User: What chemical problem does this site on the actinomycete RNA-binding protein S4 pose for a nanobody?

Reply: The site spreads across helix, strand and loop, mixing nonpolar side chains with polar and charged ones. A binder has to cover the greasy parts without burying polar groups that lack a partner. All structures and binding outcomes here come from computation, and none is a measurement.

User: Here are the sequences, each numbered sequentially rather than by an antibody scheme.

Target: MARLDSWLWAVRMYKTRSMATAAVRGGHVRVDDKLAKASQHVVTGQKVRLRKEQDEKLLEVVDPTLEKRVGAPLAQAAYIDRTPEKPPPINEMTGRVAVRDRGTGRPTKRDRRAIEKLRGRD

Starting nanobody: EVQLQESGGGLVQAGGSLRLSCAASGSLFNILITGWYRQAPGKQREVVAVIQSSGNTDYVDSVKGRFTISRDNAKNTVYLQMNSLKPEDTAVYYCNVTYKGSVGGNEWGKGTLVTVSS

This is the structural model for those sequences.
Amino acid sequence: MARLDSWLWAVRMYKTRSMATAAVRGGHVRVDDKLAKASQHVVTGQKVRLRKEQDEKLLEVVDPTLEKRVGAPLAQAAYIDRTPEKPPPINEMTGRVAVRDRGTGRPTKRDRRAIEKLRGRD
Amino acid sequence: EVQLQESGGGLVQAGGSLRLSCAASGSLFNILITGWYRQAPGKQREVVAVIQSSGNTDYVDSVKGRFTISRDNAKNTVYLQMNSLKPEDTAVYYCNVTYKGSVGGNEWGKGTLVTVSS
């Protein structure tokens, strides 16, 4: 079993081990929804969540034994990328949020027309 | 649905050879990578060899020069030729395919046991 920071470097999530350690210590990495420690070891099946700038990745650990950086094909094989595809930013939120009044759960006919105009405008 | 079935495992003396097969059935669209993995008793699963959809291969250092991964697209089968086997190669061997979709997905085989006696 590899240390989390070594593993993240090994599977090419960070360019250097120091960057991986800094990311873990800086609170940008969670394992099974808990804030990670750099010294903890990875185990098959763990869910590793990375926050990198404006991006987020969710990885399921497959091979927790990699401690040294490997080529891209092996790195890709050491985890399963479970990251959901990002939704369309504006249309999906407008369609769900703009029509809902708290407590009713159902939009009025007028609210529905406003949503249809927004979706049609792009 | 994709189903994977490994075969070709067995008992072999050190220095011997085995060829593993991973036959796939069902729809295999958007395959990113196919790989062989192994898990020895009491140990974690580790990657052994991979083949990308492009045909590019890679191997962990412990098997380089001894193992060869290959693919027969007409049969939807991936092979692992294992030569110069050592007792430390003893494990259950699994194949896995990873594919692209709205959320990344994968399928595992049931595994085939390889035992290498000293």

Where do they meet?

Reply: Binder I33 in CDR1 and V50, Q52 and D58 in CDR2 gather around the target's helical P73 and L74. N106 in CDR3 meets target I80. In the framework, Y37 hydrogen-bonds to the backbone of target A77, Q44 to target T44, and the V47 backbone to target D63. This is the initial working design.

User: What happens if the binder takes I to Y at position 33, D to E at 58 and G to H at 101?

Reply: These mutations are predicted to destabilize the complex severely. I33 and D58 both rest against target P73, and larger replacements may crowd it. The variant has no reliable docking, so the cause is uncertain.

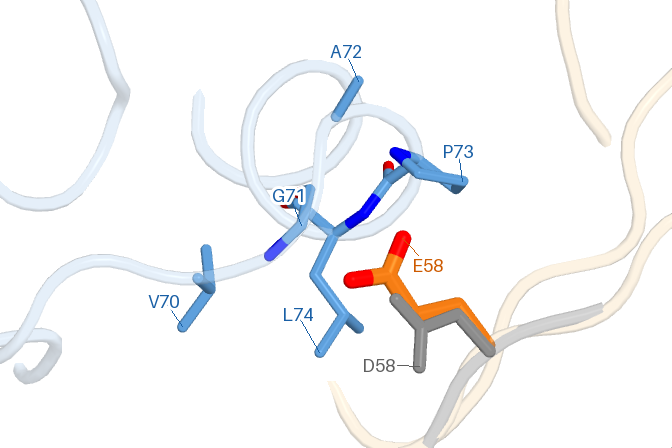
D to E at 58 is overlaid on the earlier pose near target P73 and L74, with the old side chain gray, the new one orange and the target blue. These views use one predicted model apiece and draw its polar contacts as dashes; only those that persist from model to model count as bonds in the text.

User: And D to L at position 58, Y to R at 59 and N to S at 106?

Reply: Binding is predicted to weaken sharply. Leucine might seem a natural neighbor for target P73 and L74, but no convincing complex emerges. Shortening N106 could also cost its contact with target I80.

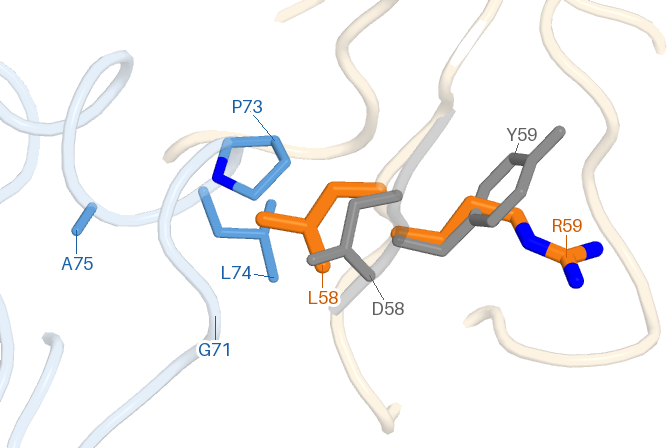
D to L at 58 and Y to R at 59 are overlaid near target P73 and L74.

User: How about I to W at position 33, D to M at 58 and N to I at 106?

Reply: This design is predicted to be strongly deleterious. All three original residues touch the target, and their replacements add nonpolar bulk. Tryptophan may be too big beside target P73, though there is no dependable pose to check.

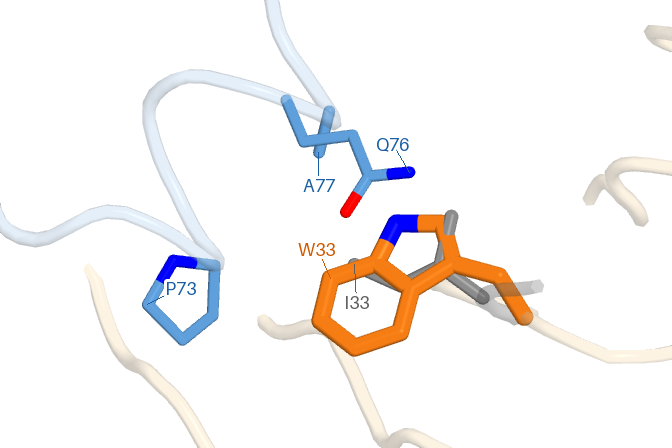
I to W at 33 is overlaid near target P73, Q76 and A77.

User: What about L to V at position 32, D to K at 58 and G to L at 101?

Reply: The set is predicted to weaken binding greatly, leaving the docking unresolved. L32 and G101 only graze the target. Reversing the charge and lengthening the side chain against target P73 and L74 makes position 58 the likelier suspect.

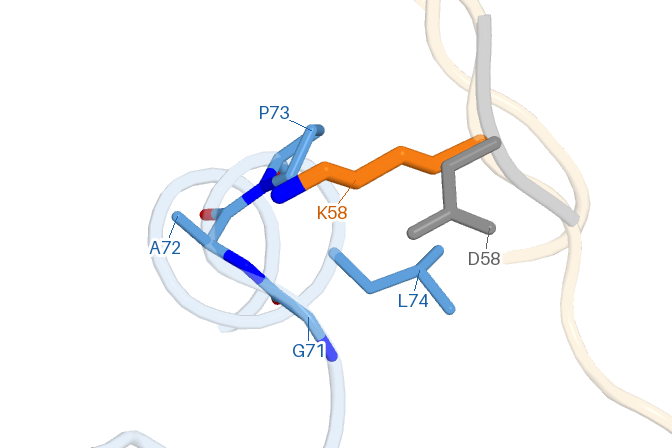
D to K at 58 is overlaid near target P73 and L74.

User: Suppose we make Q to Y at position 52, D to W at 58 and G to Y at 105?

Reply: That is predicted to destabilize the complex heavily. Aromatic rings often stack well on proline, but two placed around target P73, where Q52 and D58 sit, may not fit. No trustworthy pose results.

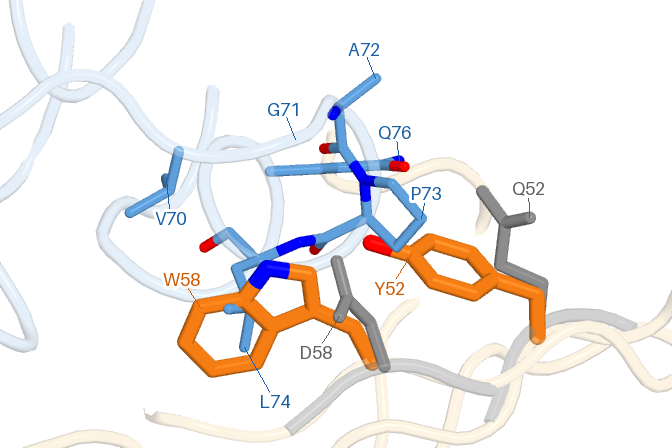
Q to Y at 52 and D to W at 58 are overlaid near target P73 and L74.

User: What of L to P at position 32, V to Y at 50 and G to K at 105?

Reply: These are predicted to be highly deleterious, with no settled binding mode. Tyrosine is far larger than V50, which nestles against target P73 and L74, and proline could distort CDR1.

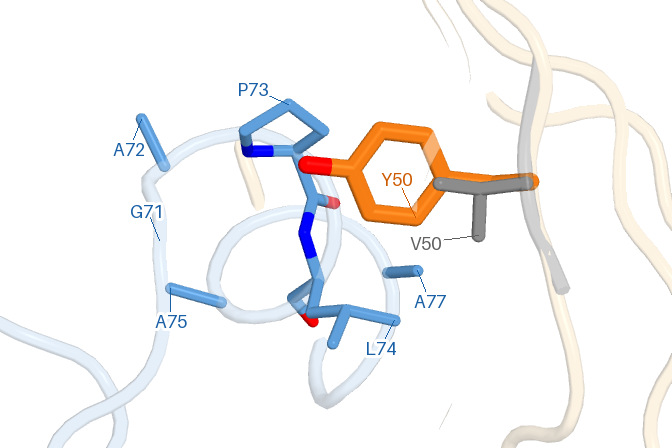
V to Y at 50 is overlaid near target P73, L74 and A77.

User: And V to L at position 50, V to L at 103 and G to S at 104?

Reply: Binding is predicted to weaken drastically, and the nanobody cannot be placed reliably. Of the three original residues, only V50 makes firm contact. One extra carbon against target P73 and L74 may be too much, although losing glycine could also constrain CDR3.

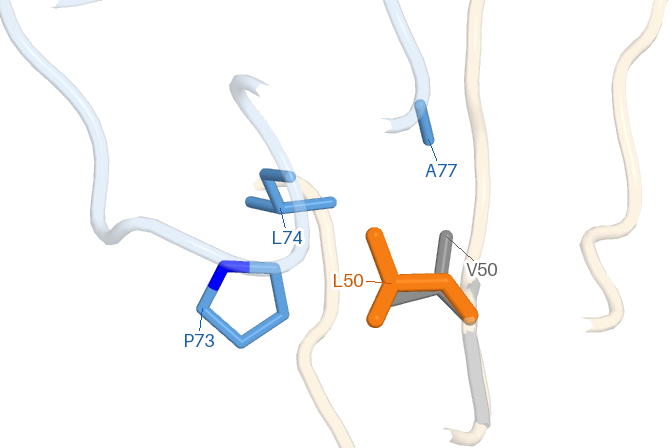
V to L at 50 is overlaid near target P73, L74 and A77.

User: How does L to F at position 32, V to L at 50 and Y to F at 59 fare?

Reply: It is predicted to destabilize the complex greatly, again without a credible pose. L32 and Y59 merely brush target Q76 and L74, respectively. Leucine at 50 recurs with different partners, adding to the suspicion that valine fits that space closely.

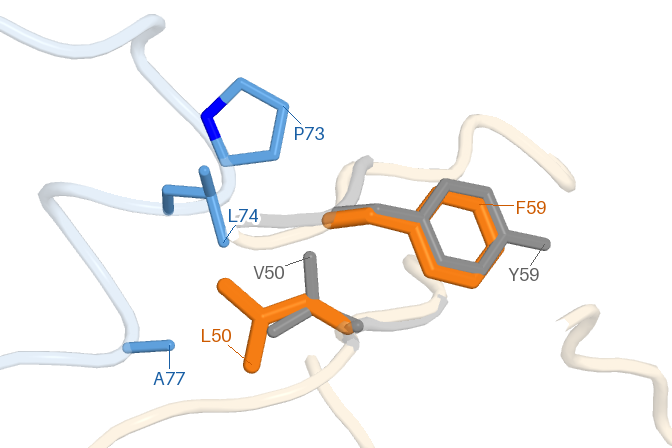
V to L at 50 and Y to F at 59 are overlaid near target P73 and L74.

User: What about I to L at position 33, Q to T at 52 and G to H at 104?

Reply: Together they are predicted to strengthen binding, and this becomes the working design. Position 33 shifts from target P73 to A77, while the shorter T52 keeps its contact with P73. Where G104 grazed target R82, histidine lies against target D81. Better fit on the helix or the added CDR3 contact could explain the gain.

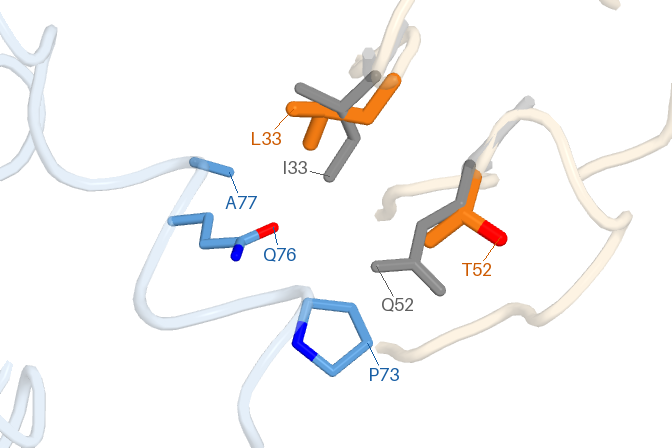
I to L at 33 and Q to T at 52 appear with target P73, Q76 and A77.

User: From there, D to Y at position 58, Y to R at 59 and N to D at 106?

Reply: The combination is predicted to be very deleterious, and the docking becomes uncertain. It puts a large ring where D58 meets target P73 and L74, and a charge where N106 meets the nonpolar target I80. Either could be costly.

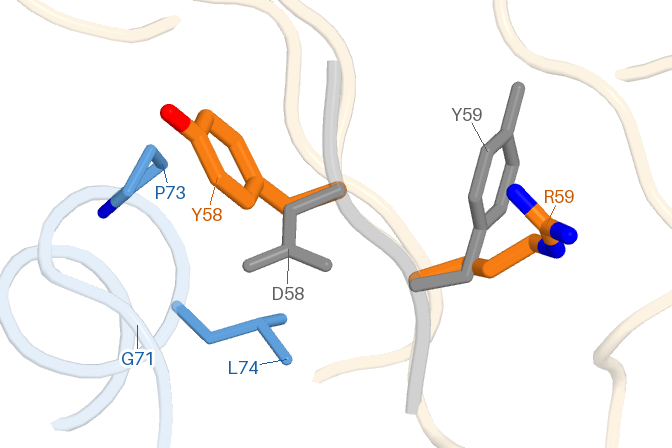
D to Y at 58 and Y to R at 59 are overlaid near target P73 and L74.

User: And D to I at position 58 with Y to F at 59?

Reply: This pair is predicted to weaken binding sharply, with no clear pose. Y59, at the interface's edge, loses only a hydroxyl. That points toward D58, whose shape or polarity may matter more than added grease beside target L74.

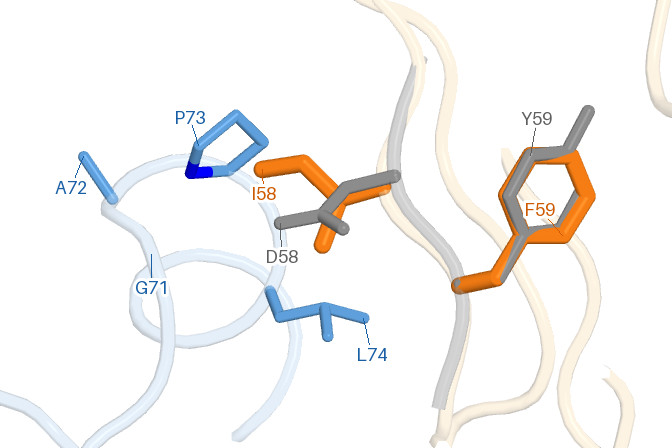
D to I at 58 and Y to F at 59 are overlaid near target P73 and L74.

User: What about D to Y at position 58 with S to V at 102?

Reply: These are predicted to destabilize the complex severely. S102 only skims target T83, P84 and E85, so replacing D58 against the helix is again the likelier cause, though no reliable structure confirms it.

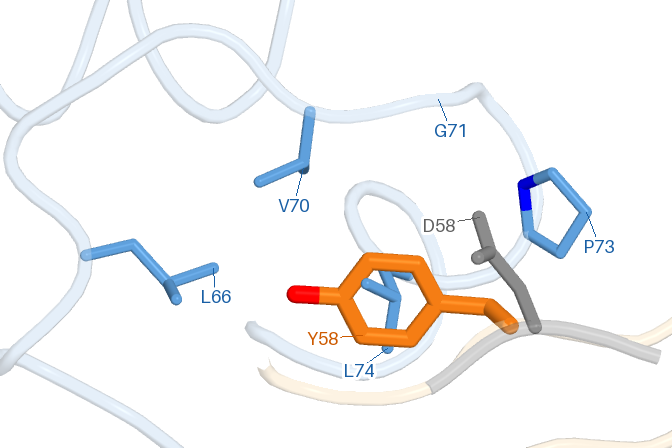
D to Y at 58 is overlaid near target G71, P73 and L74.

User: Within CDR3, how about S to Y at position 102, V to N at 103 and N to E at 106?

Reply: They are predicted to be strongly deleterious, leaving no dependable docking. V103 leans on target R82 and N106 on target I80. Making the first polar and the second charged may spoil that packing, and tyrosine adds bulk nearby.

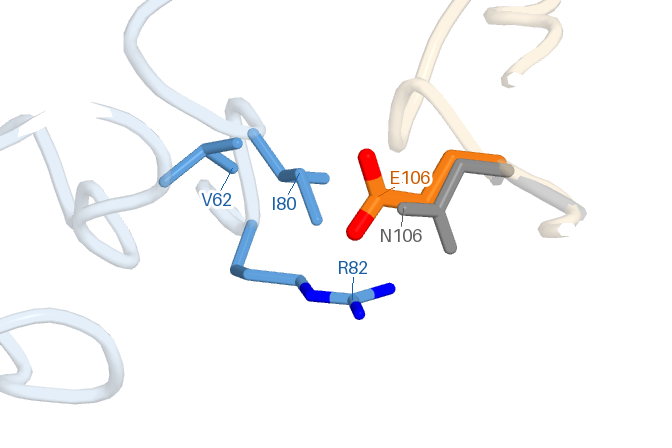
N to E at 106 is overlaid near target V62, I80 and R82.

User: And H to R at position 104 with N to Q at 106?

Reply: The pair is predicted to stabilize the complex and is carried forward. The longer, still neutral Q106 keeps target I80 and also reaches target V62, which may help. R104 gives up histidine's contact with target D81 and only brushes target R82. Elsewhere, binder L32 and L33 gain contact with target Q76 and P73, respectively, while binder Y37 loses target V62 and V47 stops packing against target D63.

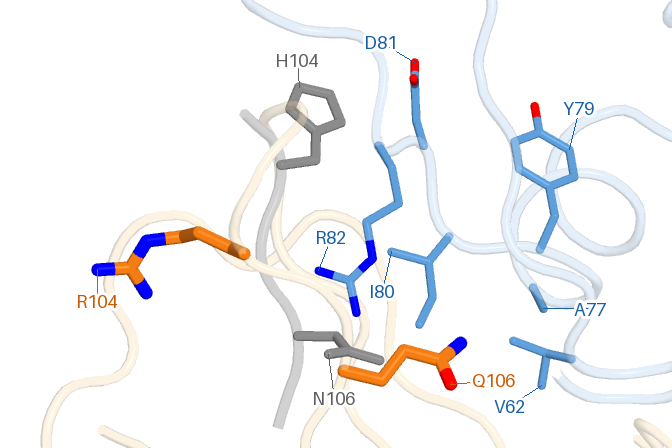
H to R at 104 and N to Q at 106 appear with target V62, I80, D81 and R82.

User: What about L to K at position 32, T to I at 98 and V to L at 103?

Reply: This set is predicted to be beneficial and becomes the working design. T98 hardly reaches target Q76, whereas isoleucine settles against target A77 and I80, a nonpolar match that plausibly drives the gain. K32 loosens the contact with Q76, and position 103 stays peripheral. Binder Y37 regains target V62, while Q106 loses it and L33 loses target P73.

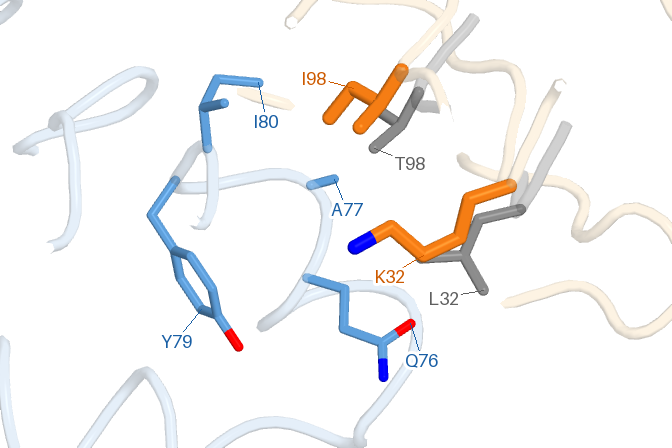
T to I at 98 and L to K at 32 appear with target Q76, A77 and I80.

User: And G to H at position 101, G to K at 105 and Q to V at 106?

Reply: These are predicted to weaken binding, so they are not kept. V106 loses glutamine's contact with target I80, K105 makes no lasting contact, and H101 only grazes target E85. Binder I98 also leaves target A77 and I80, and S102 loses a backbone hydrogen bond to target R82. Replacing two flexible glycines may reshape the whole loop.

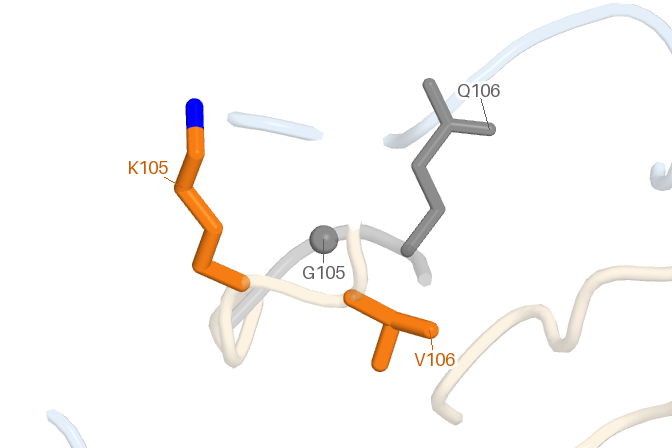
G to K at 105 and Q to V at 106 appear with the old binder overlaid on the new pose and no target residue near enough to draw.

User: What about D to G at position 58, I to P at 98 and S to Y at 102?

Reply: The design is predicted to destabilize the complex greatly. The nanobody docks differently, and the three positions lose their hold on target P73, L74, A77, I80 and R82. Glycine removes a packing side chain, and proline may bend the base of CDR3.

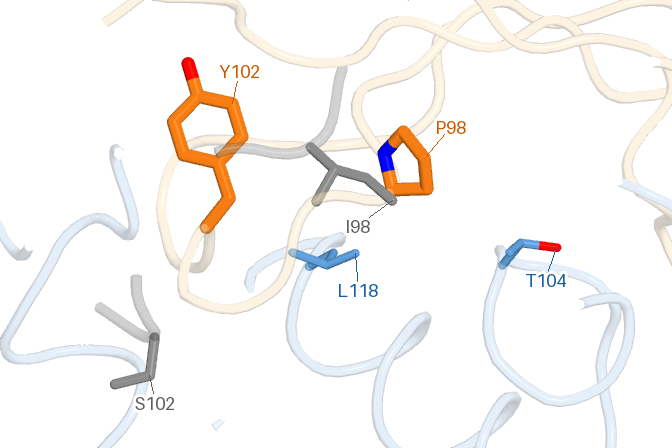
I to P at 98 and S to Y at 102 appear near target T104 and L118, with the old binder overlaid on the new pose.

User: Which design is best overall?

Reply: The one with K32, L33, T52, I98, L103, R104 and Q106. It is predicted to bind far more strongly than the start, with a confidently modelled interface.

Its sequence: EVQLQESGGGLVQAGGSLRLSCAASGSLFNIKLTGWYRQAPGKQREVVAVITSSGNTDYVDSVKGRFTISRDNAKNTVYLQMNSLKPEDTAVYYCNVIYKGSLRGQEWGKGTLVTVSS

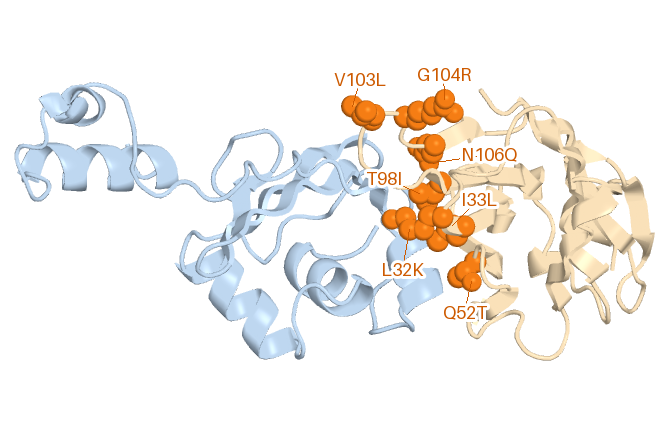
The whole final complex shows the target in pale blue, the binder in pale orange and the changed side chains as orange spheres.

User: What does this target want from a binder?

Reply: The predictions favor compact side chains around target P73 and L74: binder V50, T52 and D58. Target A77 and I80 suit aliphatic residues, with L33 on the former and I98 on both, plus a neutral amide at binder position 106 beside I80. Binder S102 meets target R82 with packing and a backbone hydrogen bond. The framework contributes too, through hydrogen bonds from Y37 and V47 to target A77 and D63, and W108 against target V62.

The predictions disfavor replacing D58, enlarging V50, aromatics at 33 or 52, acids at 106, and proline at 32 or 98. Every mutation comes with others, so these preferences are inferences from combinations.